# A minibinder on the helix and strand surface of an archease

The binder covered a patch of the target where a helical face, carrying tyrosines and acidic side chains, lay beside exposed strands and a loop. The target was an archease domain-containing protein from an unclassified Candidatus Omnitrophota bacterium, and the binder was a 94-residue miniprotein. All structures and effects on binding described here were inferred by computation, and none was observed in an experiment.

Target sequence: MKPYELIDHTADIGIKVYGKDLAELFKNAAFAMFDIIADLSSLKNSVTVDIKKDAPNSEELLVAWLDELLYNFYTKGLIFSQFEIVDLNDSHITAKAFGRHIGENRSRLKTEIKAVTYHELKIENKNNIWQTQLIFDV

Starting binder sequence: SLARAFLAAFTREHFEEFKAVQREFLARPGETRAEWSSGLVSIMLMRNIFTGEHFVKYKARDASGKPLGGKIVPVPLSEAFSLEQLREAVRRSQ

Folding the sequences together gives this model.
Amino acid sequence: MKPYELIDHTADIGIKVYGKDLAELFKNAAFAMFDIIADLSSLKNSVTVDIKKDAPNSEELLVAWLDELLYNFYTKGLIFSQFEIVDLNDSHITAKAFGRHIGENRSRLKTEIKAVTYHELKIENKNNIWQTQLIFDV
Amino acid sequence: SLARAFLAAFTREHFEEFKAVQREFLARPGETRAEWSSGLVSIMLMRNIFTGEHFVKYKARDASGKPLGGKIVPVPLSEAFSLEQLREAVRRSQ
Repeated sequence: MKPYELIDHTADIGIKVYGKDLAELFKNAAFAMFDIIADLSSLKNSVTVDIKKDAPNSEELLVAWLDELLYNFYTKGLIFSQFEIVDLNDSHITAKAFGRHIGENRSRLKTEIKAVTYHELKIENKNNIWQTQLIFDV
Repeated sequence: SLARAFLAAFTREHFEEFKAVQREFLARPGETRAEWSSGLVSIMLMRNIFTGEHFVKYKARDASGKPLGGKIVPVPLSEAFSLEQLREAVRRSQ
């Protein structure tokens, strides 16, 4: 099963994200967001960022996770392509994000994502496949 | 809607608290983000490394506490920046 697919949406970018468990769903969502932002092919990771977030439920936690990664992109110029989930439940994530400074590779930048939204966000398990829709404001 | 919820909950008193956060942020050029929040609304200030500009991400929850997300709006981070300029930027972001 592919980790995500684009869905038809007018002014924004929408995706459907899949995972065999919640951890894979969170990793695939993060990968999808950066795959939209930049060409990740053949990049070697050289930076690790530790991330800890808390939220009252899984949907808010997913947004908090993606928001923190997006913050690192905008304020530090980091793009991430690999992730390790250290601890995850409905209200907490501890993870490592592996990436690099975009630096002189700005030609790899594709789409500006301004925000991760709650629009139509609902994490579901259907037929043992975790999935959700995500709408990015671009 | 996010914008309407933010505008309904964001008061003049909130704006004065936010301006204090903004003043501290501007005084510390090495900082890359600052946050202000109260009740159902919040604002994050960020320095954009790609443009060298500053921007605002506003967030809101509805009256029941359900999160509505956030959106980045282009506002000047100058001391002359007013509550009405913030409100207008939020309205345009709808």

At the start, binder Met46 and Phe55 rested on the target's helical residues Tyr71, Tyr74 and Thr75. Basic binder side chains paired with target Glu60, Asp67 and Glu68, while the binder's fourth strand reached target Lys114 and Asp137. Each variant carried one or more swaps in the binder and was compared with the parent sequence, the best design up to that point.

## Around target Asp67 and Asp137

The variant with M46Q, F55M and K59E came out level with the parent sequence in the prediction and was not kept. Binder Gln46 held on to target Tyr71 but lost Thr75, and binder Met55 lay against target Tyr74 as the phenylalanine had. Binder Glu59 put a negative charge beside target Asp67 in place of a salt bridge. Binder Thr32 gained packing on target Tyr71, so gains and losses may have offset each other.

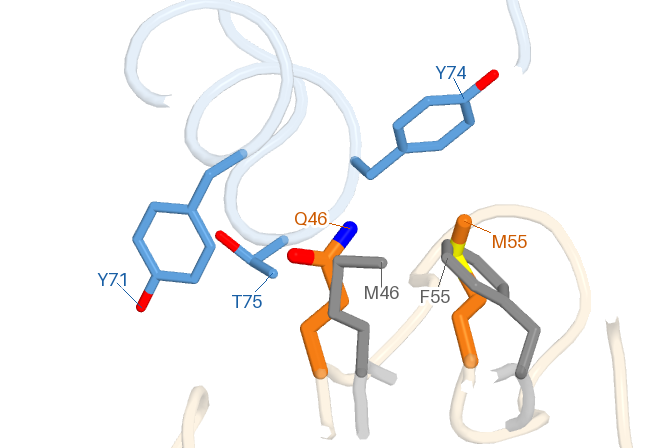
M46Q and F55M near target Tyr71, Tyr74 and Thr75, with old side chains in gray, new ones in orange and target residues in blue. Each close-up shows one of several predicted models, with close polar atoms joined by dashes; the text goes by what most predictions agree on, which may be fewer bonds.

R33Y, L68Q and K71V together were disfavored by the calculation. Binder Tyr33 still leaned on target Tyr71 but could not replace the arginine's salt bridge to target Glu68. Binder Val71 lost the link to target Asp137, and binder Gln68 remained peripheral. The binder also shifted, breaking the pairing of its Lys59 with target Asp67. The lost charge pairs were a plausible cause, though no single swap could be blamed.

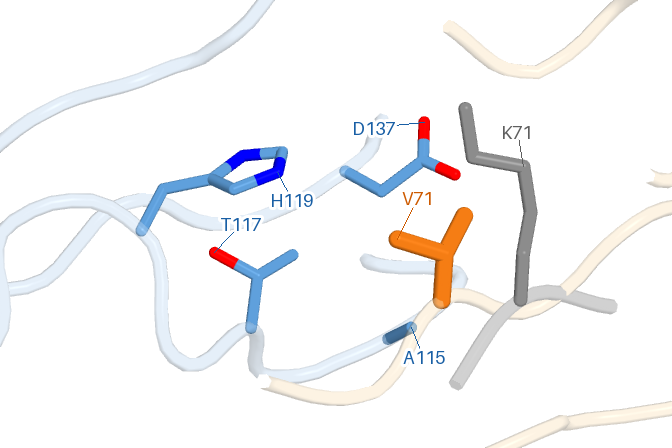
K71V beside target Ala115, Thr117, His119 and Asp137.

With K57Q alone, the modelled interaction got stronger. Binder Lys57, on the third strand, had formed a salt bridge with target Asp67. The glutamine instead packed against target Tyr71 and hydrogen-bonded to it, and binder Lys59 gained a hydrogen bond to the same tyrosine. A neutral amide probably suited this spot because it engaged the tyrosine while another lysine was already available for the aspartate. This variant became the parent sequence.

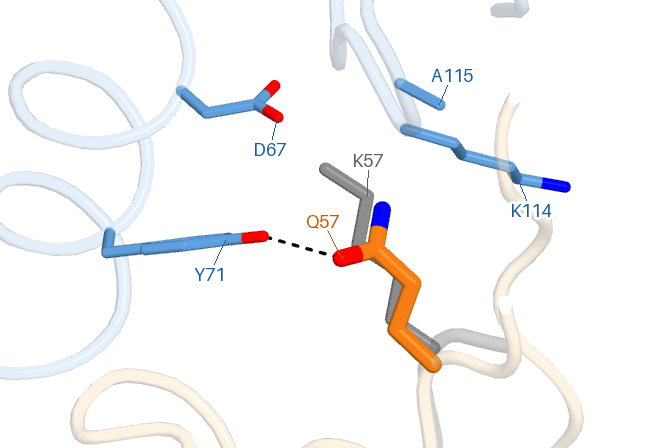
K57Q with target Asp67, Tyr71, Lys114 and Ala115.

K71T made no appreciable difference to the score and was set aside. The salt bridge from binder Lys71 to target Asp137 became a hydrogen bond from the threonine, suggesting that a neutral polar partner could serve that aspartate in this background.

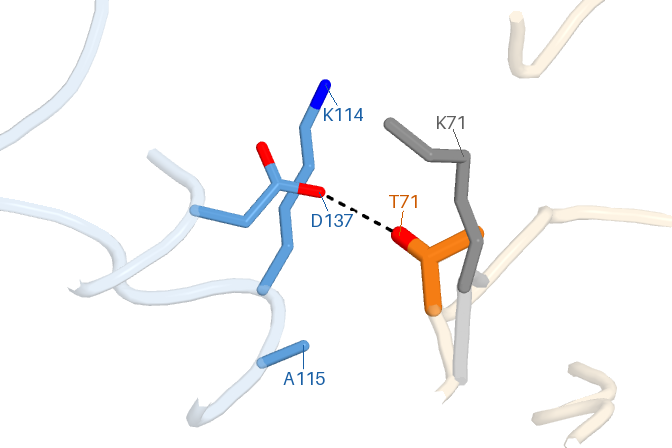
K71T next to target Lys114, Ala115 and Asp137.

The combination of R47M, Q57K and G70K came out behind in the prediction. Binder position 47 only skimmed the target with either side chain. Binder Lys70 added packing, a salt bridge to target Asp67 and a hydrogen bond to the backbone of target Val116. However, the restored binder Lys57 lost the glutamine's hold on target Tyr71, binder Met44 came off that ring, and binder Lys59 lost both its partners. The new lysine may have displaced useful contacts as it made its own.

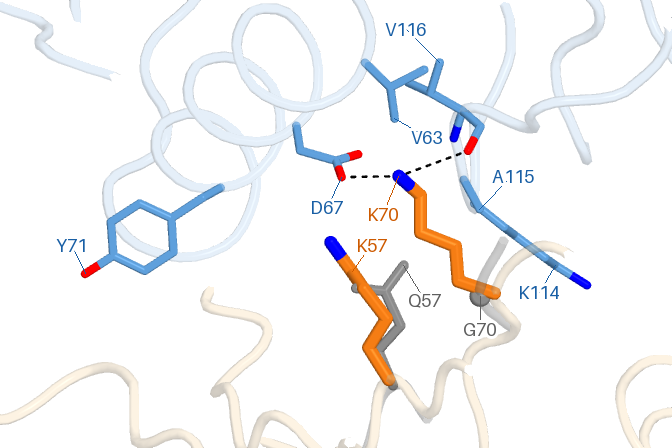
G70K and Q57K among target Val63, Asp67, Tyr71 and Val116.

## The fourth strand and the helical face

L68V was strongly favored by the calculation and was carried forward. Both leucine and valine at this fourth-strand position merely grazed target Tyr118, so local contacts did not explain the gain. The differences appeared near the end of the target helix. Binder Asn48 gained a hydrogen bond to the backbone of target Tyr74, the backbone bond of binder Ile49 moved from target Tyr74 to Thr75, and binder Phe50 left target Phe73 and gained Lys76. The swap may have acted indirectly, through how the binder's sheet was seated.

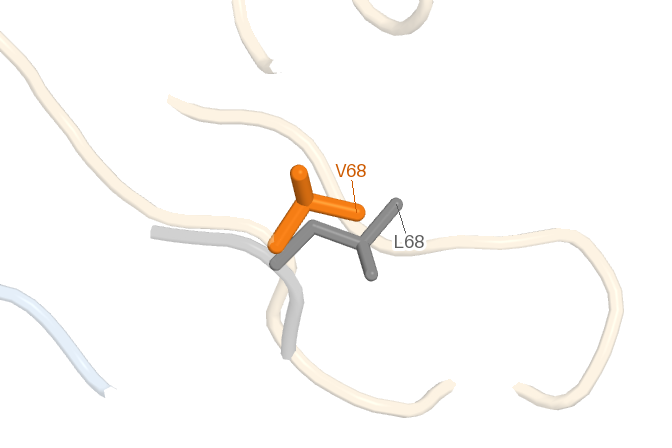
L68V, with no target residue near enough to be drawn.

A variant bearing T32H, R33N and G69T was far inferior by the score. In the parent sequence, binder Thr32 lay on target Thr75, binder Arg33 engaged target Glu68 and Tyr71, and binder Gly69 sat at the fringe near target Tyr118. The variant could not be placed reliably on the target, leaving no trustworthy new contacts to explain the drop.

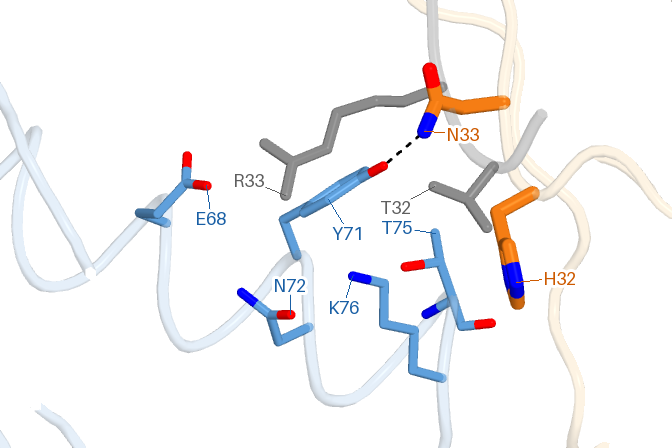
R33N and T32H near target Glu68, Tyr71, Asn72 and Thr75.

F55N, Q57S and I72A made the modelled interaction much weaker. Binder Asn55 hardly reached target Tyr74, and binder Ser57 lacked the glutamine's hydrogen bonds to target Asp67 and Tyr71. Binder Ile72 had packed on target Leu70 and Tyr74 and paired its backbone with target Lys114. In a shifted complex, the alanine instead touched the target's Lys114 and made a backbone hydrogen bond to its Asp137. Shrinking these side chains together probably left too little cover over the tyrosines.

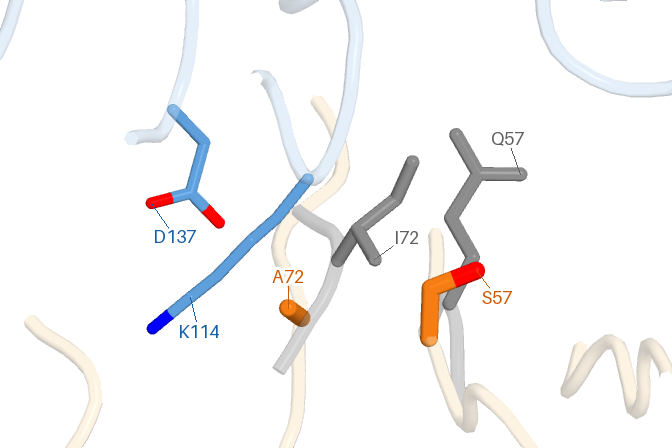
I72A and Q57S with target Lys114 and Asp137, the old binder superimposed on the new pose.

The prediction put N48V, K59R and K71Q far behind the parent sequence. Binder Val48 packed on target Tyr74 but had no amide to bond to its backbone. Binder Arg59 kept the salt bridge with target Asp67, yet both it and binder Gln57 lacked the earlier hydrogen bonds to target Tyr71. Binder Gln71 still lay on target Lys114 and Ala115 without pairing with Asp137. The combined loss of polar contacts was a likely explanation.

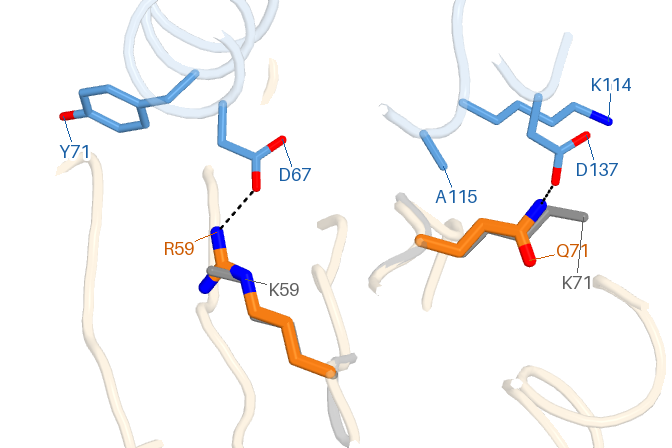
K71Q and K59R with target Asp67, Tyr71, Lys114, Ala115 and Asp137.

R33L, L45I and I49E came out ahead in the prediction, and the parent sequence took on all three. Binder Leu33 gave up the salt bridge to target Glu68 but packed on both Tyr71 and Thr75 of the target. Binder Glu49 kept the backbone bond to target Thr75 and added packing on Lys76, while binder position 45 made no lasting contact before or after. Binder Met46 also reached target Tyr74. Broader nonpolar cover of the helix may have outweighed the lost salt bridge, although the swaps were not tested separately.

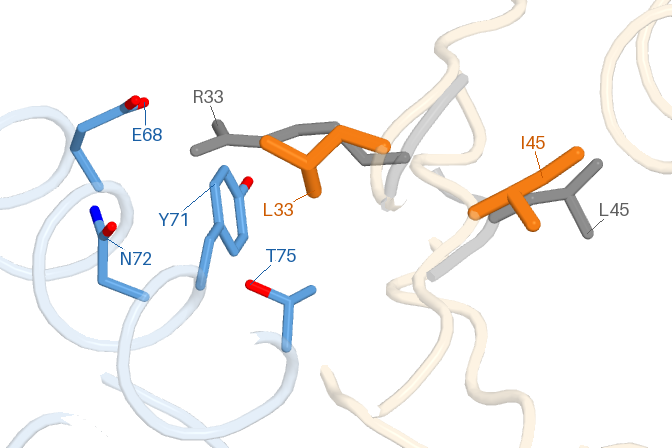
R33L and L45I with target Glu68, Tyr71, Asn72 and Thr75.

## Facing target Lys114, Ala115 and Tyr118

K71G was heavily disfavored by the calculation. Binder Lys71 had lain across target Lys114 and Ala115 and paired with Asp137, whereas glycine scarcely touched the surface. A regained salt bridge between binder Lys59 and target Asp67 did not compensate. Since threonine had been tolerated earlier, the need was probably for a side chain able to bond to target Asp137, charged or not. Glycine may also have loosened the strand.

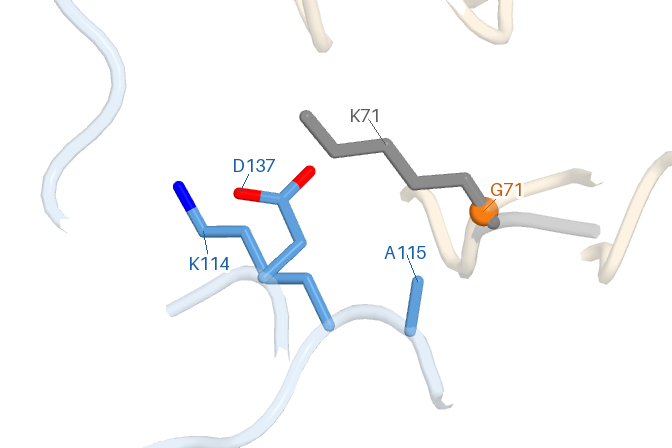
K71G opposite target Lys114, Ala115 and Asp137.

Under G70E, the modelled interaction became far weaker. Binder Gly70 had only brushed target Lys114 and Ala115, and the glutamate variant yielded no dependable arrangement of the complex. Repulsion from target Asp67 was possible, but lysine here had also been part of a disfavored variant, so lack of room may have mattered too.

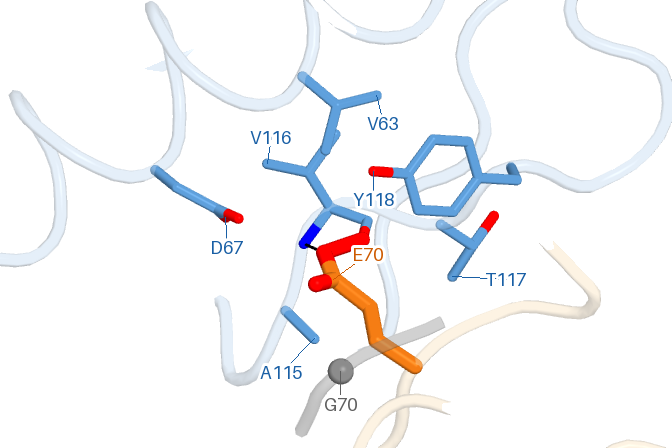
G70E near target Val63, Asp67, Ala115 and Tyr118.

V68M was neither superior nor inferior by the score, and valine stayed. Binder Met68 made the same glancing contact with target Tyr118. Because this long, unbranched side chain did about as well, the earlier gain from valine could not simply be attributed to small size or branching.

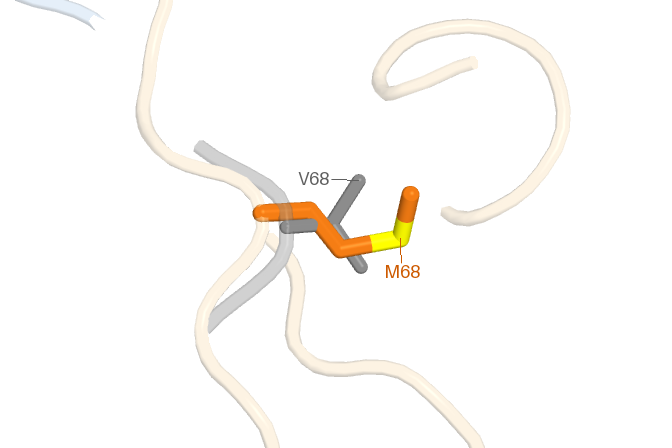
V68M, with no target residue within drawing range.

## Along target Leu70, Tyr74 and Thr75

M46L, E49D and I72P fell far behind in the prediction. Binder Met46 had spanned target Tyr71, Tyr74 and Thr75, binder Glu49 had met target Thr75 and Lys76, and binder Ile72 had shared a backbone hydrogen bond with target Lys114. The variant's position on the target was too uncertain to interpret. Proline lacks a backbone NH and fits strands poorly, which made it a suspect, but its effect was not isolated.

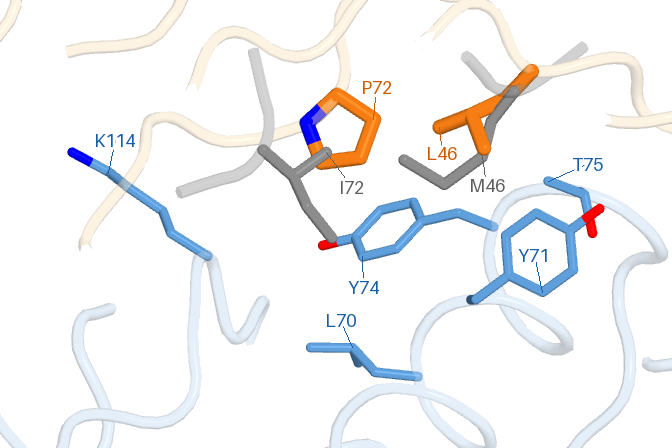
M46L and I72P with target Leu70, Tyr71, Tyr74, Thr75 and Lys114.

R47A left the modelled interaction essentially unchanged and was not adopted. Both arginine and alanine at this second-strand position lay at the margin of target Thr75, so the long charged side chain apparently contributed little.

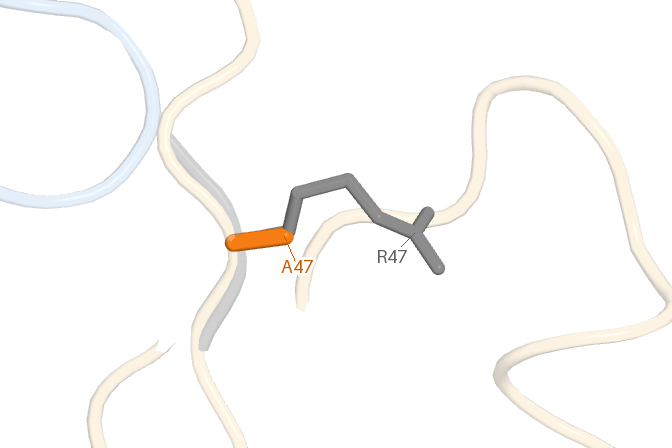
R47A, with no target residue close enough to show.

I72V proved inferior by the score. Binder Val72 kept the backbone bond to target Lys114 and packed on that lysine and Tyr74, but no longer reached target Leu70. Binder Lys59 regained its salt bridge to target Asp67 without making up the difference. Isoleucine's extra carbon probably helped fill the nonpolar space beside the helix.

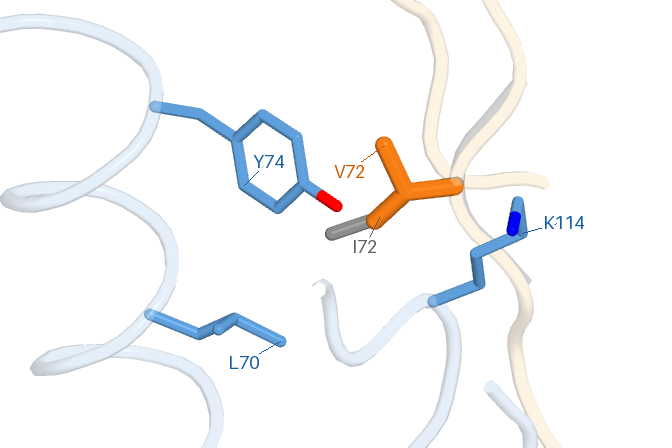
I72V against target Leu70, Tyr74 and Lys114.

## The interface as a whole

The best design carried R33L, L45I, I49E, K57Q and L68V. It was far superior to the start by the score, and its interface was predicted with confidence.

Final binder sequence: SLARAFLAAFTREHFEEFKAVQREFLARPGETLAEWSSGLVSIMIMRNEFTGEHFVQYKARDASGKPVGGKIVPVPLSEAFSLEQLREAVRRSQ

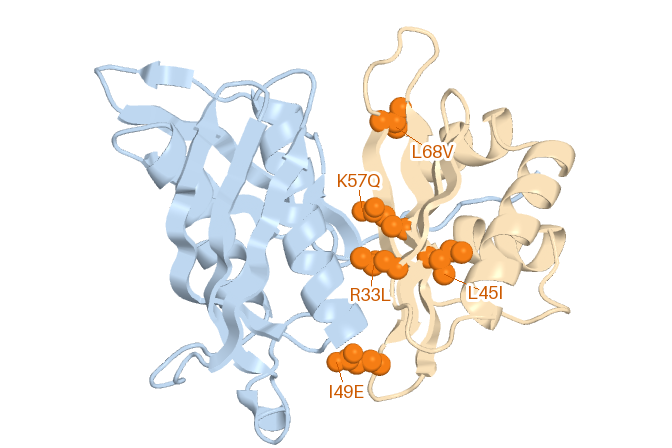
The final complex, with the target in pale blue, the binder in pale orange and side chains that differ from the start as orange spheres.

The predictions favored nonpolar cover over target Leu70, Tyr71, Tyr74 and Thr75, supplied by binder Leu33, Met44, Met46, Phe55 and Ile72, with isoleucine preferred to valine at 72. They favored glutamine over lysine at binder position 57, where it bonded to target Asp67 and Tyr71, and a side chain at binder position 71 that could bond to target Asp137. Valine or methionine suited binder position 68, for reasons the contacts left unclear. Hydrogen bonds from binder residues 48, 49 and 72 to the target backbone held the edges of the site, and binder Arg61 paired with target Glu60.

The calculations argued against glycine at binder position 71, glutamate in place of binder Gly70, and shrinking several side chains over the tyrosines at once. Salt bridges alone were a poor guide, since the favored swaps at binder positions 33 and 57 each gave one up.